# Nanobody design against a DUF4342 domain-containing protein from Bacillota

Target sequence: MDSHIKNLNLNLEMIKWVQQEKNSATDQWLQEGDFTRKKEQELAQFHSLKLKSTQLKGRIKWIVPLTIGGTIALTFVSPYLTPIGLAFGLGVTSYHLIKSKEYQKKYNATDFTRIHLEREVLDDKEKLKQMEQYRNQLDEERKRLNREQLEQLQKTEEEKTGIRHRLDSYVLIKPKDDVQYPLTVEEQKELDNYKAKVLQLKQQ

Starting nanobody, numbered sequentially rather than by an antibody scheme: QVQLVETGGGLVQPGGSLRLSCTASGFKGDIPLLTWYRQAPGKQRELVAVIIGPSGITNYTDSVRGRFTISRDNTKNMVYLQMNSLKPEDTAVYYCNVNLSTSWGQGTQVTVSS

A model of the two together, with the target as the first chain:
Amino acid sequence: MDSHIKNLNLNLEMIKWVQQEKNSATDQWLQEGDFTRKKEQELAQFHSLKLKSTQLKGRIKWIVPLTIGGTIALTFVSPYLTPIGLAFGLGVTSYHLIKSKEYQKKYNATDFTRIHLEREVLDDKEKLKQMEQYRNQLDEERKRLNREQLEQLQKTEEEKTGIRHRLDSYVLIKPKDDVQYPLTVEEQKELDNYKAKVLQLKQQ
Amino acid sequence: QVQLVETGGGLVQPGGSLRLSCTASGFKGDIPLLTWYRQAPGKQRELVAVIIGPSGITNYTDSVRGRFTISRDNTKNMVYLQMNSLKPEDTAVYYCNVNLSTSWGQGTQVTVSS
């Protein structure tokens, strides 16, 4: 039984092209995502410096009363221990202040780089959203073309045999990248118009 | 893993006939789709014929329509390409493939020459 499946080669070339475009868009989307993640990691390292500074300052709130209480306790043992308790508390307080200022100074040194990088990450996230939308639109278009092929197969079989089988009884003919599907002049023009229409989705 | 073996090629005079066979192994159940391709020297591989669907509907590239006939034997998991009225431009390596395979077999050489 010889049947003519309308526009099979055109459908196969459209599916092939859309899959290739989706693969390219996916690779670009993943690559851009990796760049953005690395920038976010660098920002997190910069912000950890501020967090460390704040934590060290916060510990001083507890060191002062512990020093007073501990020095009082040592003074009950011997009044000659009073200066030792005060010196120890001053030393611990001085260490936390010095380290907190050291981390704040490192954080402040990143101001220019950090501000620039934060703006880059925001821009990258908007770009990533647009790239994901385009990729998803290509995937929906691929699904539409696949369904169109299966419907044409079902229609062709019904016209030849009078029997309508379920759509899920057909297996999709997947185009192969290394195979040429010859087109008429009219089909080639239709393919070129289709490609142009799909590429306009990038501009949305 | 699906294995595809093409056989039946050879040298034939213009106007002659050949019958190519494709044996599939490593397949669960019936072959749902089989496609014949060909690659002429210096050219890209091209679609020749397809057989699909429960009723075995067929489609052919225009250059072979009416001369080639694709058929299948589901009991043997074999697909055939009957090539009649062969022309020198039909000279190529012929390959079969299924929808699930991403690789090619060795193919079978068909040469049409006087």

All structures and binding effects here are computed predictions, with no experimental measurements behind them.

## The CDR loops and the target's N-terminal region

Design 1 makes two swaps in the starting nanobody, P32M in CDR1 and N59Y in CDR2. Pro32 rests against the target's Val171, while Asn59 touches the target's Ile5 and Leu8 and hydrogen-bonds to the Ile5 backbone. The modelled interface improves, and this design becomes the reference, the best so far, on which further swaps are made. Met32 keeps the Val171 contact. Tyr59 lies against Leu8 and Asn9 of the target and hydrogen-bonds to the backbone and side chain of Asn9. Nearby, the binder's Thr61 gains a hydrogen bond to Asn9, while its Arg65 loses a salt bridge to the target's Asp2. A ring with a polar tip plausibly suits this mixed surface, though this design cannot separate the two swaps.

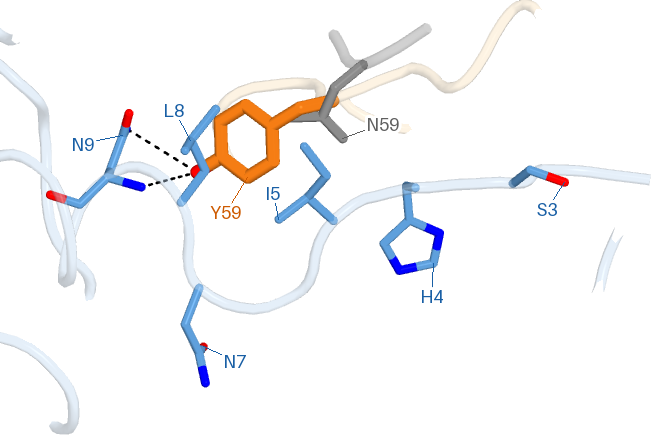
N59Y near target residues Ile5, Leu8 and Asn9, with the old side chain gray, the new one orange and the target's residues blue. Dashes in these pictures mark polar contacts in a single prediction; the text goes by what most predictions agree on, which may be fewer bonds.

Design 2 combines I52T and T58L in CDR2. Ile52 sits among the target's hydrophobic Ile5, Leu153 and Ile173, and Thr58 hydrogen-bonds with the backbone of the target's Ser3 and Ile5. The predicted loss is large, and the nanobody cannot be placed reliably. A smaller, more polar side chain at 52 may leave the hydrophobic cluster underfilled, or leucine may disturb the backbone pairing at 58.

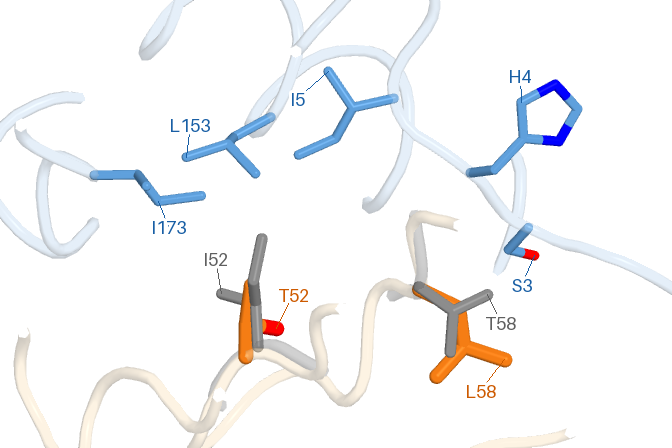
I52T and T58L laid onto the reference pose, near target residues Ser3, Ile5, Leu153 and Ile173.

Design 3 has the single CDR2 swap G56Q, at a glycine that only grazes the target's Lys160. The swap is computed to be favorable, and Gln56 joins the reference. It hydrogen-bonds to Lys160 through its own backbone, so the side chain's role is unclear. Replacing a flexible glycine may steady the loop in a suitable shape.

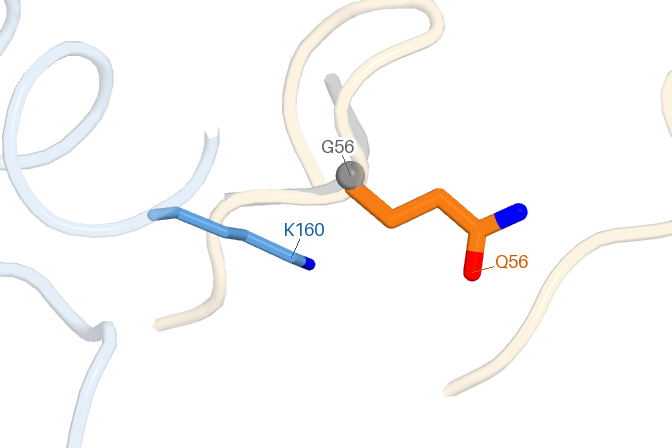
G56Q beside the target's Lys160.

Design 4 applies Y59N alone. In the reference, Tyr59 touches the target's Ile5, Leu8 and Asn9 and hydrogen-bonds to the last of these. The modelled interaction gets much weaker. Asn59 returns to the Ile5 backbone and still touches Leu8, but no longer reaches Asn9, and the binder's Ile52 and Thr58 lose contacts with Ile5. This isolates the value of tyrosine, probably its reach and broad ring, and suggests that it contributed to the gain in design 1.

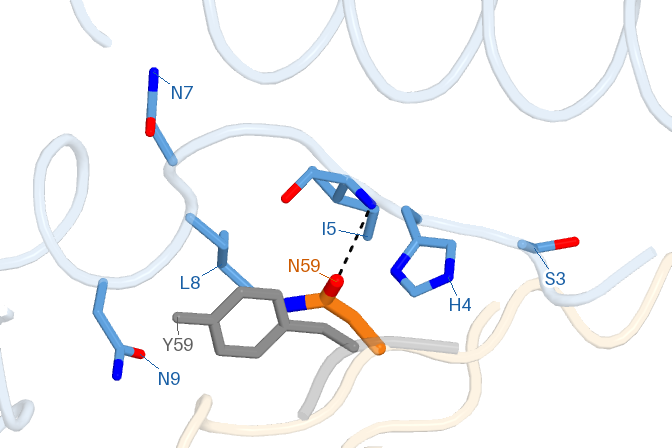
Y59N near target residues Ile5, Leu8 and Asn9.

Design 5 pairs Y59Q with N97D in CDR3. Tyr59 holds the target's Leu8 and Asn9, whereas Asn97 makes only slight contact with the target's Lys176. The result is far inferior by the score, with no dependable binding arrangement. Glutamine is longer than asparagine but also lacks a ring, which may be the difficulty. The separate effect of a negative charge near Lys176 is unknown.

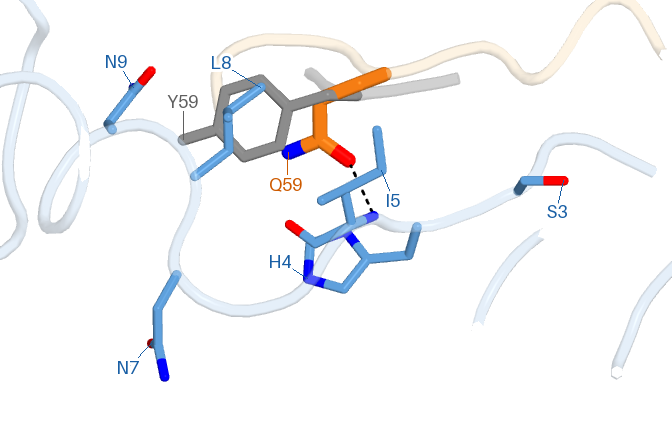
Y59Q with target residues Ile5, Leu8 and Asn9.

## CDR2 along the target's Leu153–Lys160 helix

Design 6 introduces I52M and S55W. Ile52 contacts the target's Ile5 and Ile173. Ser55 rests against and hydrogen-bonds to the target's Glu157, and its backbone bonds to Lys160. The modelled interface deteriorates. Met52 trades Ile5 for Leu153, while Trp55 keeps the serine's interactions and adds the target's Tyr170. The binder's Asp62 also comes close to the target's Glu187. Repulsion between these acids, or the loss of isoleucine's branched shape, could outweigh the added contact.

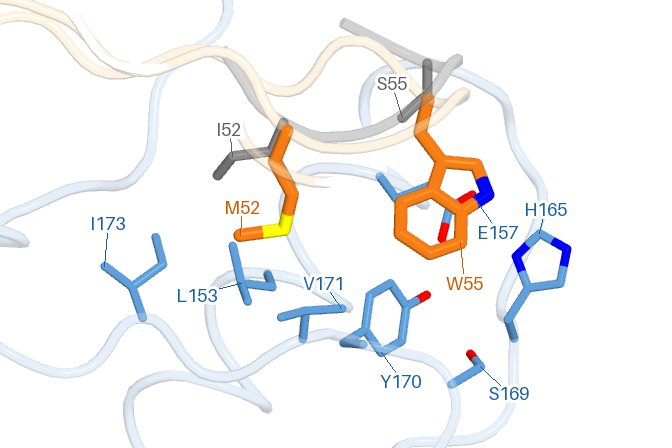
S55W and I52M among target residues Leu153, Glu157, Tyr170 and Ile173.

Design 7 carries S55R and I57A. Ser55 hydrogen-bonds to the target's Glu157, and Ile57 lies against the target's Ile5, Thr156 and Glu157. The pair is computed to be strongly unfavorable, and the model settles on no trustworthy placement. Arginine could in principle pair with Glu157, but it needs much more room than serine, and alanine removes most of a side chain that spans two parts of the target. Either could be responsible.

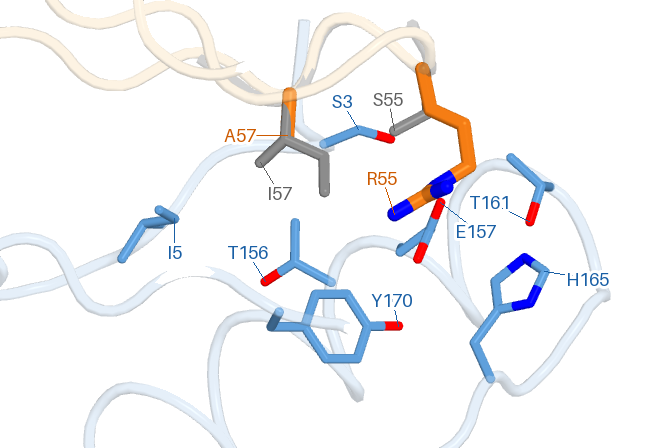
S55R and I57A laid onto the reference pose, near target residues Ile5, Thr156 and Glu157.

Design 8 joins Y59N to the CDR3 swap S101N. Tyr59 contacts the target's Leu8 and Asn9, and Ser101 hydrogen-bonds through its backbone to the target's Lys176. A large predicted loss follows. Asn101 preserves that backbone bond, while Asn59 again gives up Asn9. The salt bridge between the binder's Arg65 and the target's Asp2 returns without rescuing the design. Given design 4, removing the tyrosine is probably enough to explain the result.

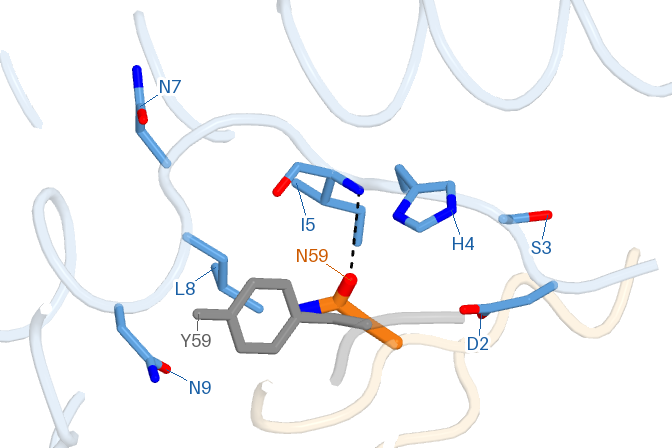
Y59N with target residues Asp2, Ile5, Leu8 and Asn9.

Design 9 uses S55H and I57W, replacing the serine bonded to the target's Glu157 and Lys160 and the isoleucine against its Ile5, Thr156 and Glu157. By the score, it is far inferior to the reference. His55 keeps the Glu157 bond and reaches the target's His165, and Trp57 spreads over the target's Ser3, Ile5, Leu153 and Thr156. However, the binder's backbone bonds from 55 and 56 to Lys160 disappear, as does the one from Thr58 to Ile5. The larger side chains may gain surface by displacing the loop.

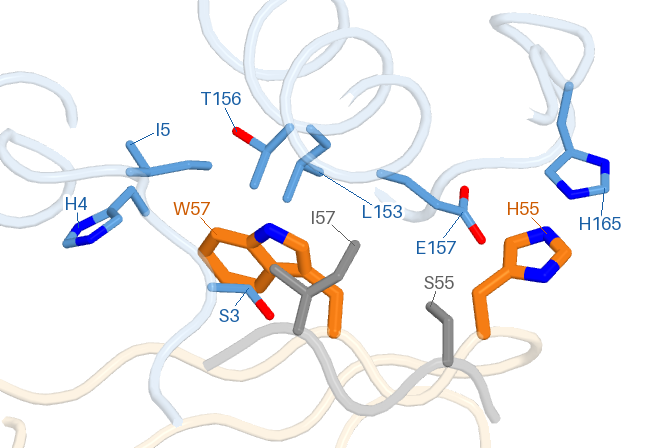
I57W and S55H among target residues Ile5, Leu153, Thr156, Glu157 and His165.

Design 10 makes the swaps I57V and Y59D. Both old residues touch the target's Ile5, with Ile57 also on Thr156 and Glu157, and Tyr59 on Leu8 and Asn9. The modelled interface deteriorates sharply, and the nanobody's position becomes uncertain. Aspartate puts a short, charged group beside a hydrophobic leucine and lacks tyrosine's reach. That is a plausible cause, though valine may contribute.

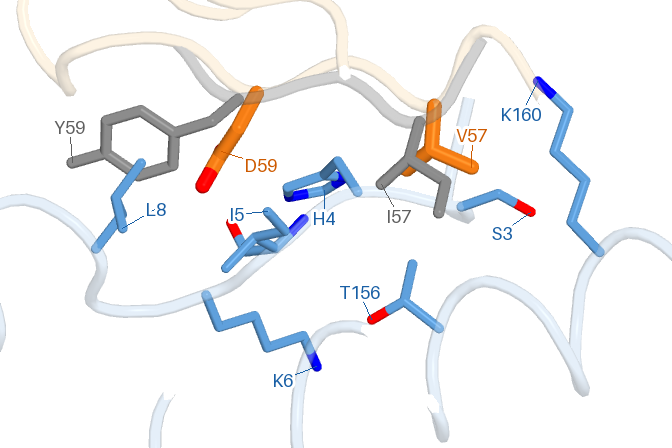
I57V and Y59D laid onto the reference pose, near target residues Ile5, Leu8 and Thr156.

Design 11 shortens two isoleucines by one carbon each, with I52V and I57V. Ile52 touches the target's Ile5 and Ile173, and Ile57 its Ile5, Thr156 and Glu157. The predicted loss is large. Val52 reaches only the target's Leu153, whereas Val57 keeps its partners and adds His4. The binder also loses the hydrogen bonds from Ser55 to Glu157 and from Tyr59 to the Asn9 backbone. The full length of one or both isoleucines may be needed to seat CDR2.

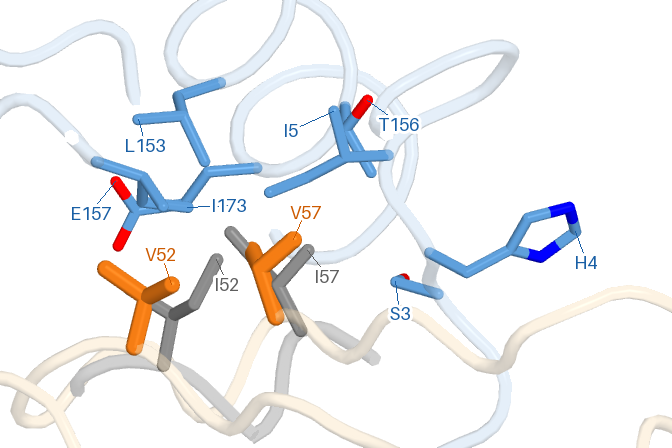
I57V and I52V among target residues Ile5, Leu153, Thr156, Glu157 and Ile173.

Design 12 combines S55R with S101G. Ser55 bonds to the target's Glu157 and Lys160, and the Ser101 backbone to its Lys176. The modelled interaction gets weaker. Gly101 keeps its bond, and Arg55 forms a salt bridge with Glu157 and a hydrogen bond to the target's Ser169. Yet positions 55 and 56 both let go of Lys160, and the binder's Ile57 leaves Thr156. The salt bridge may come at the expense of the loop's fit, although added flexibility at 101 could also matter.

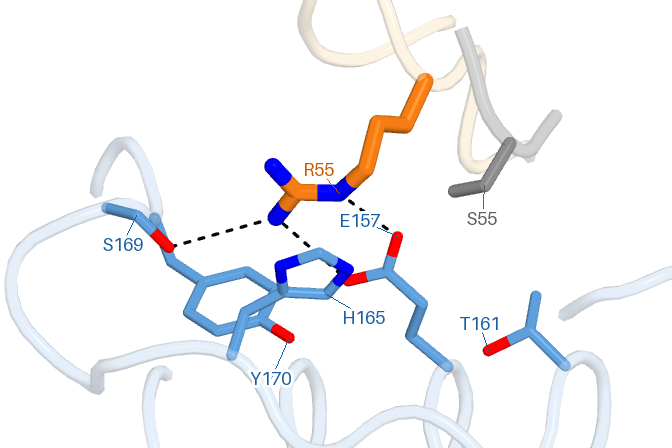
S55R near target residues Glu157, His165, Ser169 and Tyr170.

## The CDRs around the target's Val171–Lys176 loop and neighbouring helices

Design 13 has only T102V, at a CDR3 threonine that brushes the target's Lys176. The score is essentially unchanged, and the reference keeps Thr102. Valine makes the same marginal contact. The two side chains have similar shapes, so the threonine hydroxyl appears to add little here.

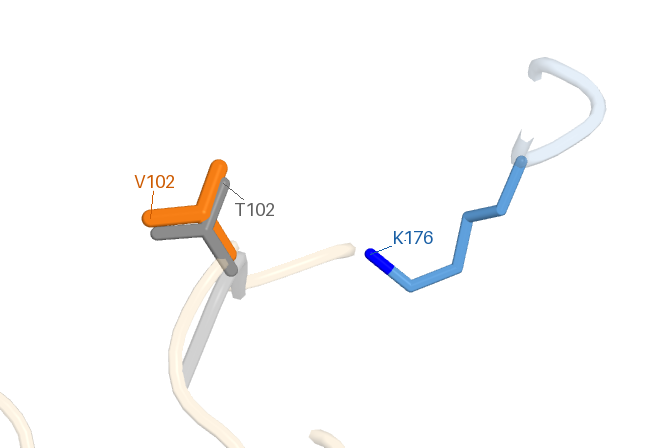
T102V beside the target's Lys176.

Design 14 brings together L33Y in CDR1 and N97G in CDR3. Leu33 lies against the target's Ile173, and Asn97 is at the edge of contact with its Lys176. There is a predicted gain, and both swaps enter the reference. Tyr33 stays on Ile173, and Gly97 has no lasting contact with the target. Elsewhere, the binder's Met32 regains contact with Val171 and its Thr61 meets Pro182. The ring may cover Ile173 better, and glycine may make room, but neither swap can be credited alone.

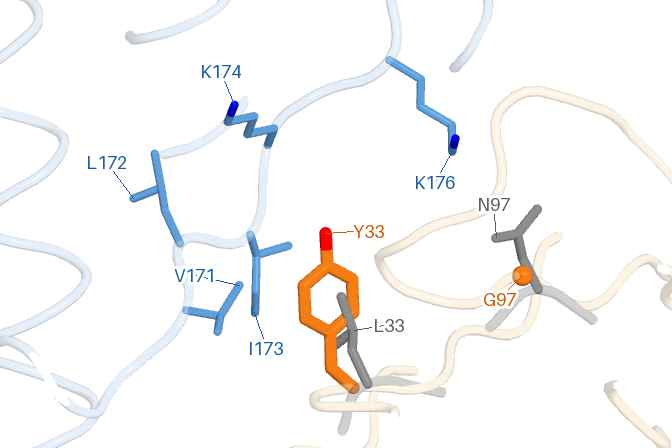
L33Y and N97G near target residues Val171, Ile173 and Lys176.

Design 15 applies I52F and Y59N. In the new reference, Ile52 bridges the target's Leu153 and Ile173, and Tyr59 touches its Leu8 and Asn9, bonding to the Asn9 backbone. The combination is computed to be very unfavorable. Phe52 retains only Leu153, and Asn59 exchanges Asn9 for the Ile5 backbone. The binder's Thr61 and Asp62 also lose their contacts with the target's Asn9, Pro182 and Thr184. Because Y59N causes a large predicted loss by itself, this says little about phenylalanine.

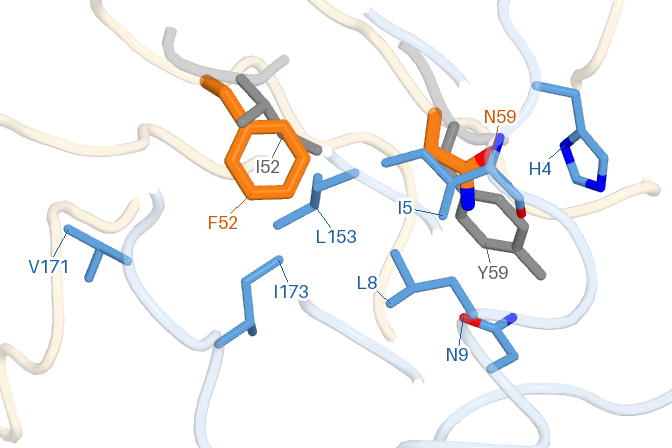
Y59N and I52F with target residues Ile5, Leu8, Asn9, Leu153 and Ile173.

Design 16 restores two starting residues through Y33L and Y59N. Tyr33 covers the target's Ile173, and Tyr59 its Leu8 and Asn9. The modelled interaction becomes far weaker. Leu33 still touches Ile173, but Asn59 contacts only the target's His4, and the framework contacts with the target's Pro182 and Thr184 vanish. Position 59 is again the likely main cause, leaving the contribution of Tyr33 unresolved.

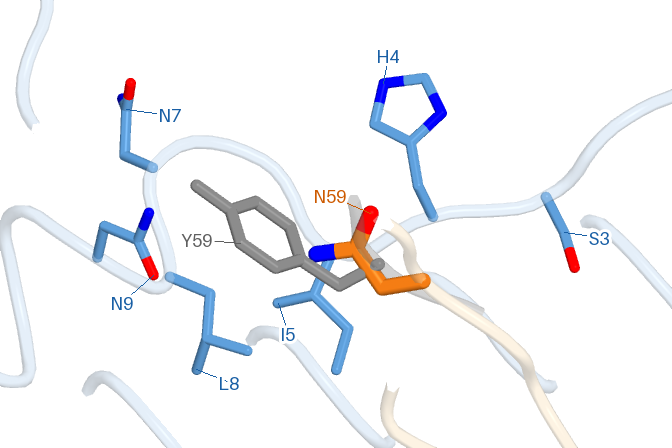
Y59N near target residues His4, Leu8 and Asn9.

Design 17 changes adjacent CDR2 residues with S55L and Q56D. Ser55 hydrogen-bonds to the target's Glu157, and both backbones bond to its Lys160. The design is far inferior by the score and yields no reliable model of the complex. Leucine's side chain cannot hydrogen-bond to Glu157. Aspartate might attract Lys160 but could also be repelled by Glu157, so either swap may be at fault.

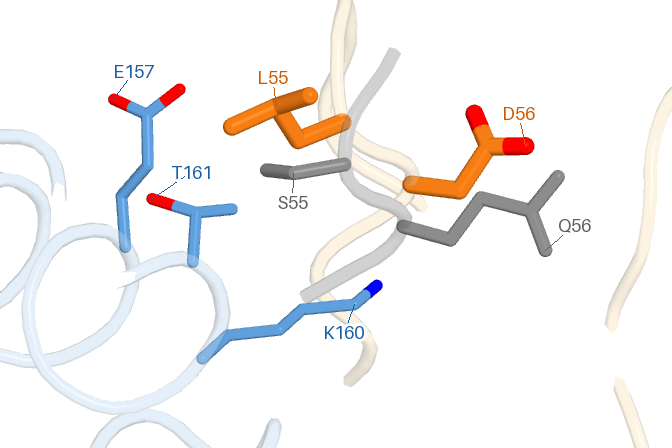
S55L and Q56D laid out with target residues Glu157, Lys160 and Thr161.

## The complete interface

Design 14 is the best overall, carrying P32M, L33Y, G56Q, N59Y and N97G. It is far superior to the start by the score, although confidence in its predicted interface is only moderate.

Final sequence: QVQLVETGGGLVQPGGSLRLSCTASGFKGDIMYLTWYRQAPGKQRELVAVIIGPSQITYYTDSVRGRFTISRDNTKNMVYLQMNSLKPEDTAVYYCGVNLSTSWGQGTQVTVSS

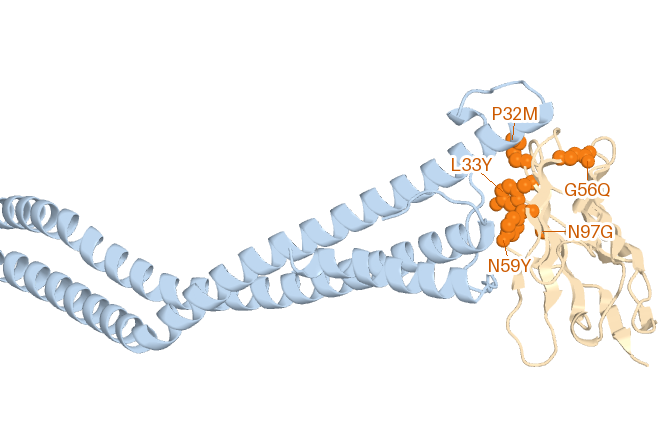
The whole final complex, with the target pale blue, the binder pale orange and the side chains that differ from the start as orange spheres.

## What the target wants from a binder

The predictions favor a closely fitted CDR2. The clearest preference is for tyrosine at binder position 59, against the target's Leu8 and Asn9. Single-swap evidence also supports glutamine over glycine at 56, beside the target's Lys160. Paired swaps suggest keeping isoleucine at 52, between the target's Leu153 and Ile173, and at 57, against its Thr156 and Glu157. They also suggest a small hydrogen-bonding serine at 55, facing Glu157.

In CDR1, the favored design places Met32 and Tyr33 on the target's hydrophobic Val171 and Ile173, though both arrive alongside other swaps, as does Gly97 in CDR3. Position 101 keeps its backbone bond to the target's Lys176 with each residue tried, and 102 accepts threonine or valine. The binder's framework, including Tyr37, Arg45, Leu47 and Trp104, holds the target's loop from Lys176 to Tyr181, with a salt bridge from Arg45 to Asp178. No swap tests these positions.

The predictions argue against smaller polar or acidic residues at 59 and, less directly, against shortening the isoleucines or adding bulk at 55 and 57. Extra contacts, even a salt bridge, bring no predicted gain in the designs where CDR2 loses its backbone hydrogen bonds to the target's Lys160.